The target was a protein of peptidase inhibitor family I36 from Actinomycetes, possibly a single domain of it. Its site was a patch of loops and short stretches of strand, and the binder was a nanobody. Every structure and outcome here was computed, so any effect on binding is a prediction and not a measurement.

Target sequence: MRHAFVAATTASMLVVVPLSTAGAAGASARVPCGSGQVCIYPQVGFRGTPYVRRASDGSVSLVKTPINDRTLSVINNGSTPRTARIYRSGHYSGSHTCIQAGTRIPDLRGYAVGQWGSSLKLNNDRCG

Starting nanobody: QVQLQESGGGLVAAGGSLRLSCAASGNTIPPDMMGWYRQAPGKERELVASILKGGIAAYADSVKGRFTISRDNAKNTVYLAMASLKPEDTAVYYCAAFIYDPDRFYKSGGDDDFYWGQGTQVTVSS

This is the structural model for those sequences.
Amino acid sequence: MRHAFVAATTASMLVVVPLSTAGAAGASARVPCGSGQVCIYPQVGFRGTPYVRRASDGSVSLVKTPINDRTLSVINNGSTPRTARIYRSGHYSGSHTCIQAGTRIPDLRGYAVGQWGSSLKLNNDRCG
Amino acid sequence: QVQLQESGGGLVAAGGSLRLSCAASGNTIPPDMMGWYRQAPGKERELVASILKGGIAAYADSVKGRFTISRDNAKNTVYLAMASLKPEDTAVYYCAAFIYDPDRFYKSGGDDDFYWGQGTQVTVSS
């Protein structure tokens, strides 16, 4: 008992930790976008810690959130007719991209909002 | 399961052009997004260009106006037309494909939905 687990513990403890593992572990927690949610991701391909709202939450400012100007991808798992509009401005107006219920955009940079989202409308107004 | 085969890299003089190709195989559904990343020596891999299933493309600021990404769904192939090449464009270029599959995601415990090619070297001489 004492012999085997002391020797293994000492060797295993020295092998376990590159410090870089601790730093990396906080960056890529994968959180699925649940039913009824709108999830805005800070990386292309739905990567990174998302900013999450229910599709029914109404208008939400992104200013002073970690996702402001880092809106790289988005999933709308709301039910029809729920839509999400991500605006470049913090004032829920002007240049924006609209995401229909049940759809996703893996790279927002090609859309009008680009990565520059600063406000979010969540309502039942159709895209288009 | 998805495999990506890159081609078209090489050595070119500054101001020249190259066309990279990436053929995908083994996918049962079209990728939501395909794209090109590059990694120069001593730098992190950066996204250069992407193209979505519906044809919308995006580019890094450093290549806008010089590079064009396109997609041929019949050939399951993505292309990167590179013009007005600069020494700063020297890198290994990687093809990437993203396939969103929530069933595989939940069954696999959250494995990465990105697939990567082996890389092709592009060298632009001054």

Numbering runs sequentially along each chain and follows no antibody scheme. Substitutions are always in the nanobody.

At the start, the nanobody's CDR3 lay across the target's R30, P32 and V44–R47 loop, while CDR1 and CDR2 faced the stretch from R104 to Y111. Salt bridges joined nanobody D32 to target R104 and nanobody D113 to target R30. This design served as the current lead until a mutant surpassed it.

## Mutant 1: F114Y

F114Y was far inferior to the current lead by the score. In CDR3, F114 had rested against the target's G45 and R47, but the mutant could not be placed on the target with confidence. Tyrosine adds only a hydroxyl, which may have lacked room or a hydrogen-bond partner.

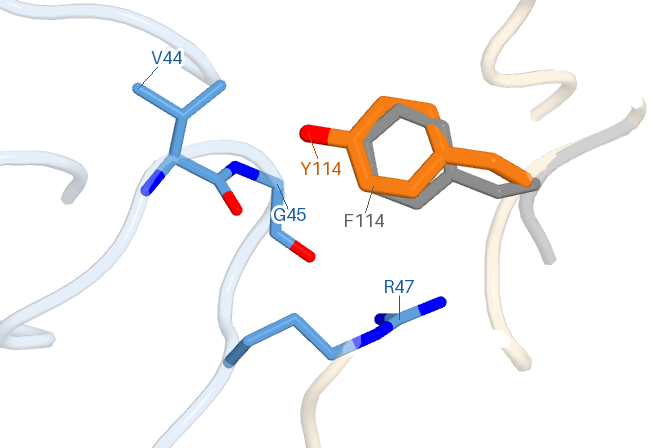
F114Y overlaid on the earlier pose near target V44, G45 and R47, with the old side chain gray, the new one orange and target residues blue. Throughout, dashed lines are the polar contacts of just the one model drawn; the description keeps to bonds found in a majority of the models.

## Mutant 2: L52V/Y100N

By the score, L52V/Y100N proved greatly inferior. L52 in CDR2 had touched the target's P106 and Y111, and Y100 in CDR3 had covered its F46, I75 and R104. With both side chains shortened, no reliable binding mode emerged. Lost nonpolar surface was a plausible cause, though the pair could not show which substitution mattered.

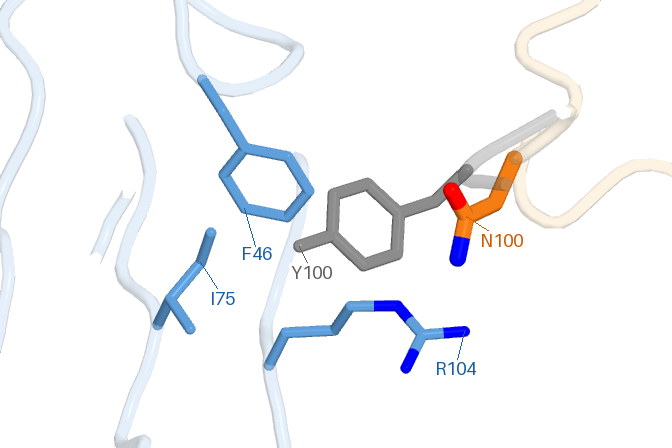
Y100N overlaid on the earlier pose beside target F46, I75 and R104.

## Mutant 3: M33Q

M33Q was superior by the score and became the current lead. In CDR1, methionine had made only nonpolar contacts, with the target's V44 and P106. Glutamine kept P106, reached D107 and formed a hydrogen bond to its backbone. An amide of about the same length probably suited this spot because it could satisfy an exposed backbone group.

The nanobody also settled differently. Its framework Y37 replaced S50 as a hydrogen-bond partner for target D107, and its L52 moved from target P106 to I105. Nanobody D32 drew against target R104, while framework L47 left target V44.

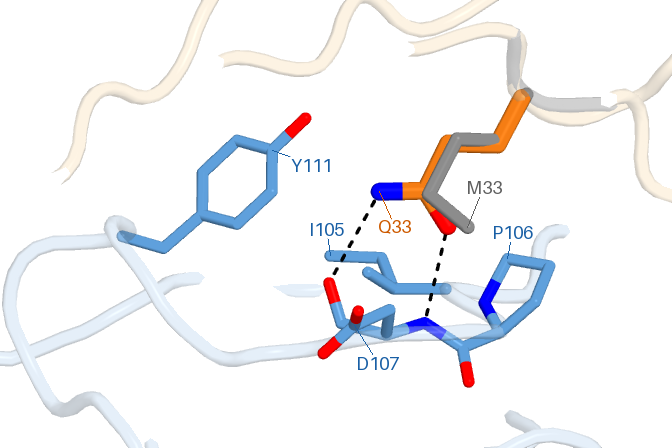
M33Q with target I105, P106, D107 and Y111, the old binder overlaid on the new pose.

## Mutant 4: Y106F

Y106F came out about level with the current lead and was not kept. The CDR3 tyrosine had only grazed the target's R30, whereas phenylalanine lay against R30, V31 and P32. The pose shifted, bringing nanobody Y100 onto target F46. The contacts did not explain why this extra packing brought no predicted gain.

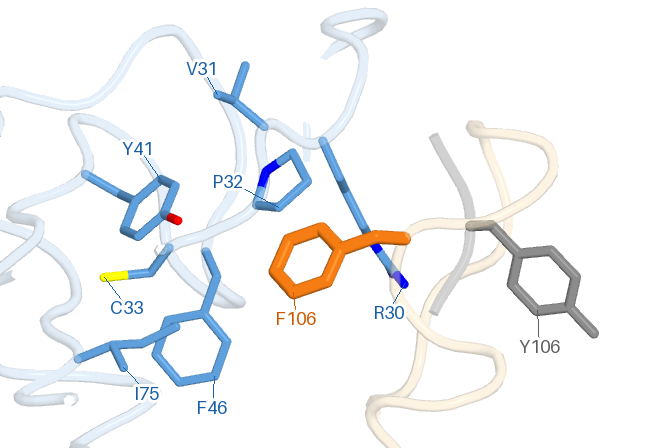
Y106F near target R30, V31 and P32, the old binder overlaid on the new pose.

## Mutant 5: S50M

The score placed S50M as markedly inferior. S50 in CDR2 had made only glancing contact with the target's Y111, and with methionine there the complex had no dependable arrangement. A lightly touching residue need not have spare room around it, and the longer side chain may have crowded the target's loop.

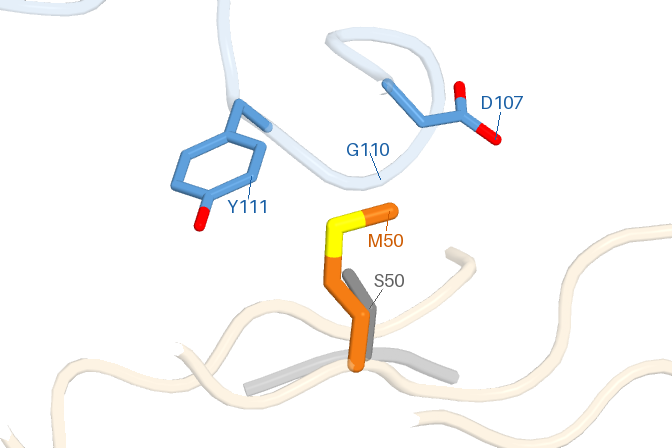
S50M beside target D107, G110 and Y111.

## Mutant 6: D32E

With D32E the design was superior by the score, and the substitution joined M33Q in the current lead. Both acids in this CDR1 position lay against the target's R104 and P106 and formed a salt bridge with R104. Elsewhere, nanobody I56 loosened from target Y111. No new contact accounted for the gain, although the extra methylene may have let the carboxylate meet the arginine with less strain.

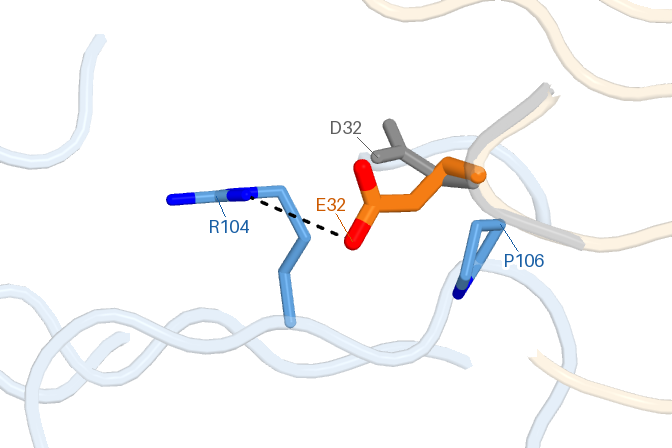
D32E with target R104 and P106, the old binder overlaid on the new pose.

## Mutant 7: L52V

L52V left the score essentially unchanged, and leucine stayed. Valine retained the contact with the target's I105 but no longer reached Y111, and the distant salt bridge between nanobody D113 and target R30 lapsed. A smaller aliphatic group evidently sufficed. This cast suspicion on Y100N in mutant 2, although that pair had been built on an earlier lead.

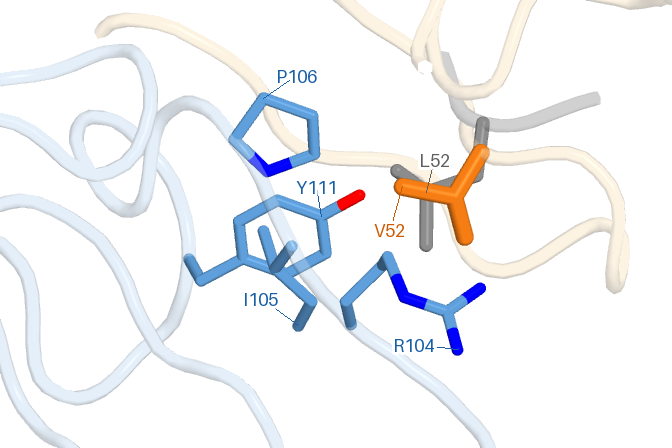
L52V beside target R104, I105, P106 and Y111.

## Mutant 8: I56G/F114W

I56G/F114W ranked as superior by the score, and both substitutions were carried forward. In CDR2, I56 had scarcely reached the target's Y111, while glycine made a backbone hydrogen bond to it. In CDR3, F114 had by now come to lie on target V44 and P106, and tryptophan lay on P106 and D107.

Glycine may have allowed the backbone a closer approach, and the indole offered a broad face to the proline ring, but neither could be credited alone. The tolerance of tryptophan suggested that bulk alone had not undone F114Y, though the pose had changed since then.

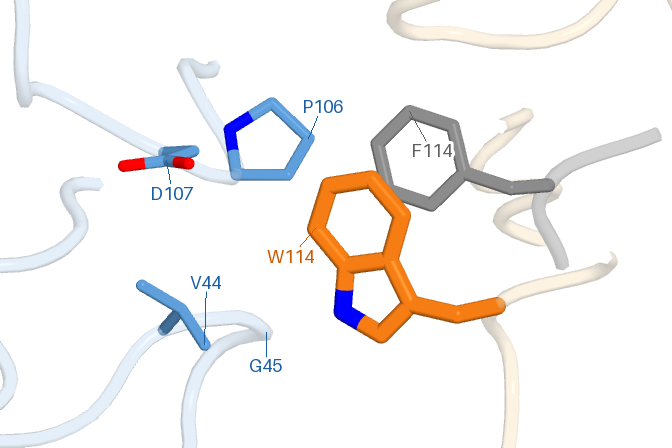
F114W with target V44, G45, P106 and D107.

## Mutant 9: E32H

A large drop made E32H inferior by the score. Histidine still touched the target's R104 but lost the salt bridge and the contact with P106, and nanobody Y100 came away from target F46. Nanobody K53 also moved away from the like-charged R104, without rescuing the design. Since both acids had paired with this arginine, the missing negative charge was the likeliest cause.

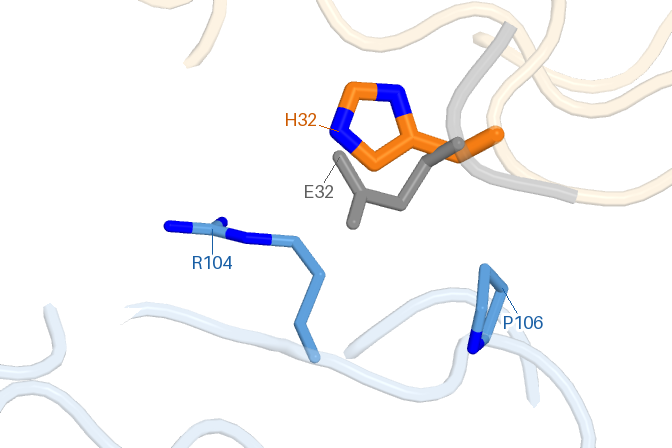
E32H beside target R104 and P106.

## Mutant 10: Y100N/Y106T

Y100N/Y106T was inferior by the score, and by a wide margin. In CDR3, Y100 had spanned the target's F46 and R104, of which asparagine kept only R104. Y106 had covered target R30 and P32, while threonine found no lasting partner.

As the pose shifted, nanobody E32 lost its packing against target R104, and nanobody F105 lost a backbone hydrogen bond to target R30. Small polar side chains apparently could not replace two rings, though the share of each substitution remained unknown.

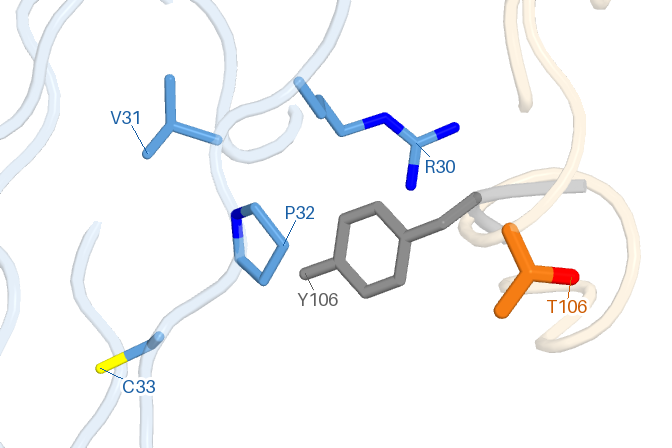
Y106T near target R30, V31, P32 and C33.

## Mutant 11: F98L

F98L gave a design far inferior by the score. The CDR3 phenylalanine had sat against the target's G45, F46 and P106, bridging two loops, and the leucine mutant yielded no trustworthy complex. Hydrophobicity alone seemed insufficient. A flat ring can lie close over glycine and meet proline and phenylalanine in a way that a branched chain cannot.

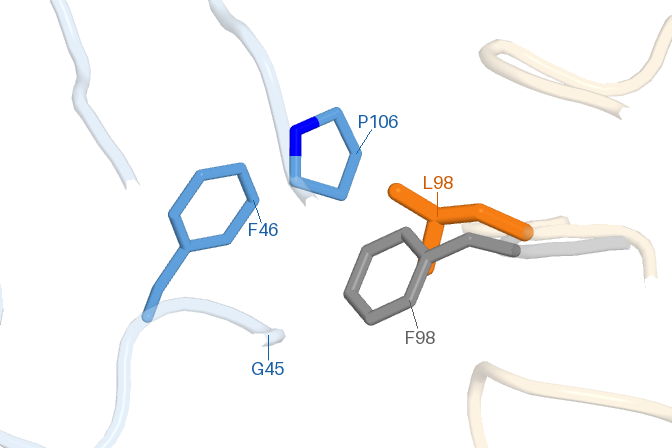
F98L overlaid on the earlier pose with target G45, F46 and P106.

## Mutant 12: F98E

F98E was likewise heavily inferior by the score, and its position on the target was again uncertain. Glutamate removed the ring and brought a charge to the largely nonpolar patch of target G45, F46 and P106. Because uncharged leucine had also failed, loss of the ring was the simplest shared explanation.

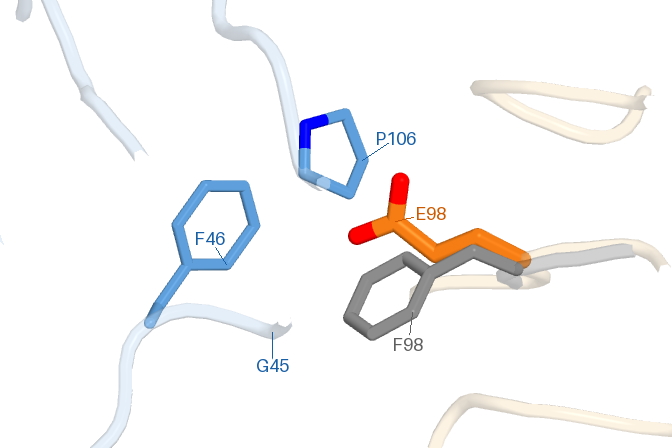
F98E overlaid on the earlier pose with target G45, F46 and P106.

## Mutant 13: S50G/L52S

The score judged S50G/L52S to be much inferior. At position 50 of CDR2, glycine merely brushed the target's Y111, as serine had. At 52, serine gave up leucine's packing on target I105 and hardly met Y111. The pose moved, separating nanobody Y100 from target F46 and breaking a backbone hydrogen bond between nanobody D111 and target R47. Loss of the aliphatic contact that valine had preserved was a likely cause, but added flexibility from glycine could have contributed.

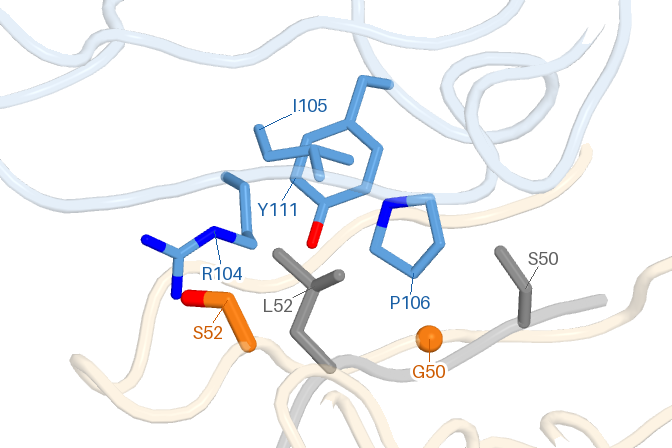
S50G/L52S near target R104, I105, P106 and Y111.

## Mutant 14: D113E

D113E was neither superior nor inferior by the score, so aspartate was retained. Either acid in this CDR3 position formed salt bridges with the target's R30 and R47. Nanobody Y106 gained target V31, while nanobody D111 lost its hydrogen bond to target R47 and nanobody W114 left target D107. The two flexible arginines could presumably accommodate either length.

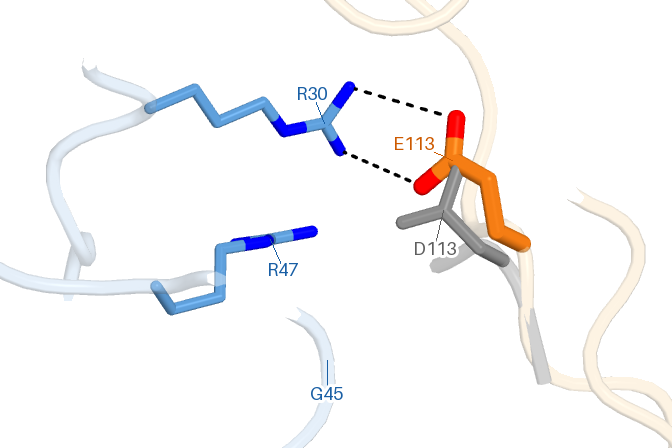
D113E with target R30, G45 and R47.

## Mutant 15: L52F

L52F turned out strongly inferior by the score. Phenylalanine touched the target's I105 and Y111 just as leucine had, but in neighboring CDR1, E32 lost target P106 and Q33 lost its packing on target D107. The larger ring may have propped that part of the interface open. Taken with the valine and serine mutants, this suggested a space suited to a medium aliphatic side chain.

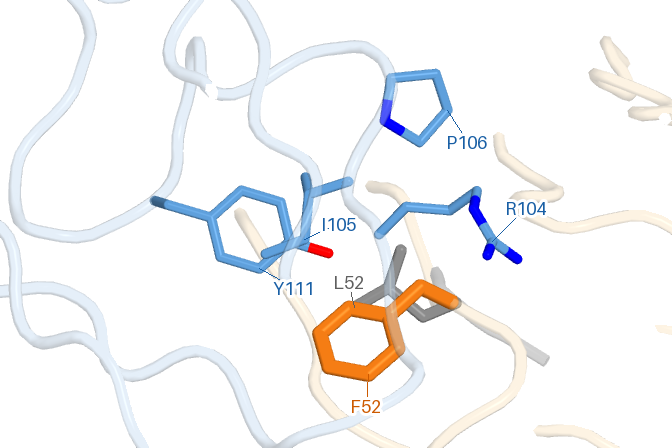
L52F beside target R104, I105, P106 and Y111.

## Mutant 16: Y106F

Made on the current lead, Y106F was superior by the score and was kept. Tyrosine had covered the target's R30 and P32, and phenylalanine added V31 and I75. Nanobody D112 gained a backbone hydrogen bond to target R30, while nanobody D111 lost its bond to target R47.

Without the hydroxyl, the ring probably settled further into this nonpolar patch. The same substitution had been neutral in mutant 4, where it did not reach I75, so its value appeared to depend on the intervening substitutions and the pose.

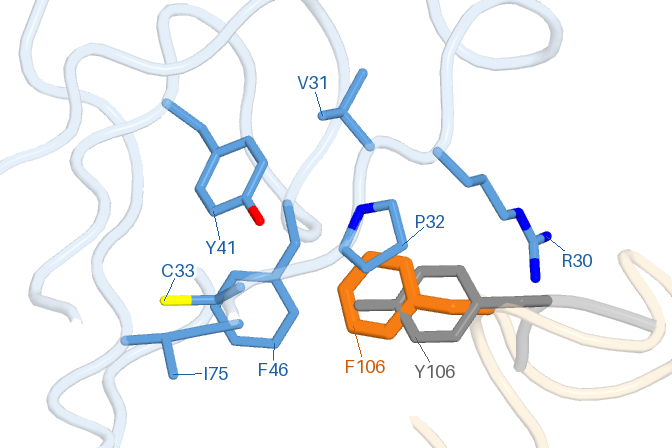
Y106F with target R30, V31, P32 and I75.

## What the target favored

The best design was D32E/M33Q/I56G/Y106F/F114W. It was far superior to the starting nanobody by the score, and its interface was predicted with confidence.

Final nanobody: QVQLQESGGGLVAAGGSLRLSCAASGNTIPPEQMGWYRQAPGKERELVASILKGGGAAYADSVKGRFTISRDNAKNTVYLAMASLKPEDTAVYYCAAFIYDPDRFFKSGGDDDWYWGQGTQVTVSS

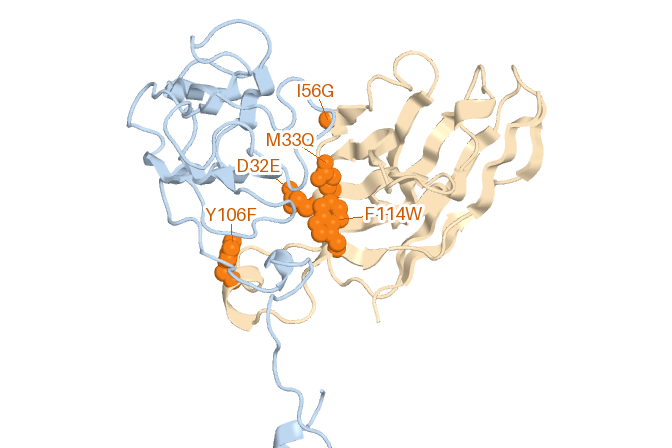
The whole final complex, with the target pale blue, the nanobody pale orange and the side chains that differ from the start as orange spheres.

The predictions favored an aromatic core in CDR3, with F98 over the target's G45, F46 and P106, and F106 against its R30, V31, P32 and I75. Nanobody Y100, on target F46 and R104, and W114, on target V44, P106 and D107, completed that core, although Y100N and F114W were only tested in pairs.

Around the core, they favored acids facing the target's arginines: glutamate at nanobody position 32 for R104, and either acid at 113 for R30 and R47. Glutamine at 33 suited the backbone of target D107. In CDR2, leucine or valine at 52 suited target I105, serine was best left at 50, and glycine at 56, introduced alongside W114, bonded through its backbone to target Y111.

The predictions argued against losing the ring at nanobody position 98 or the charge at 32, adding bulk at 50 or 52, and placing tyrosine at 114 in the starting pose. They also disfavored the paired substitutions that put small polar residues in place of the nonpolar contacts at 52, 100 and 106.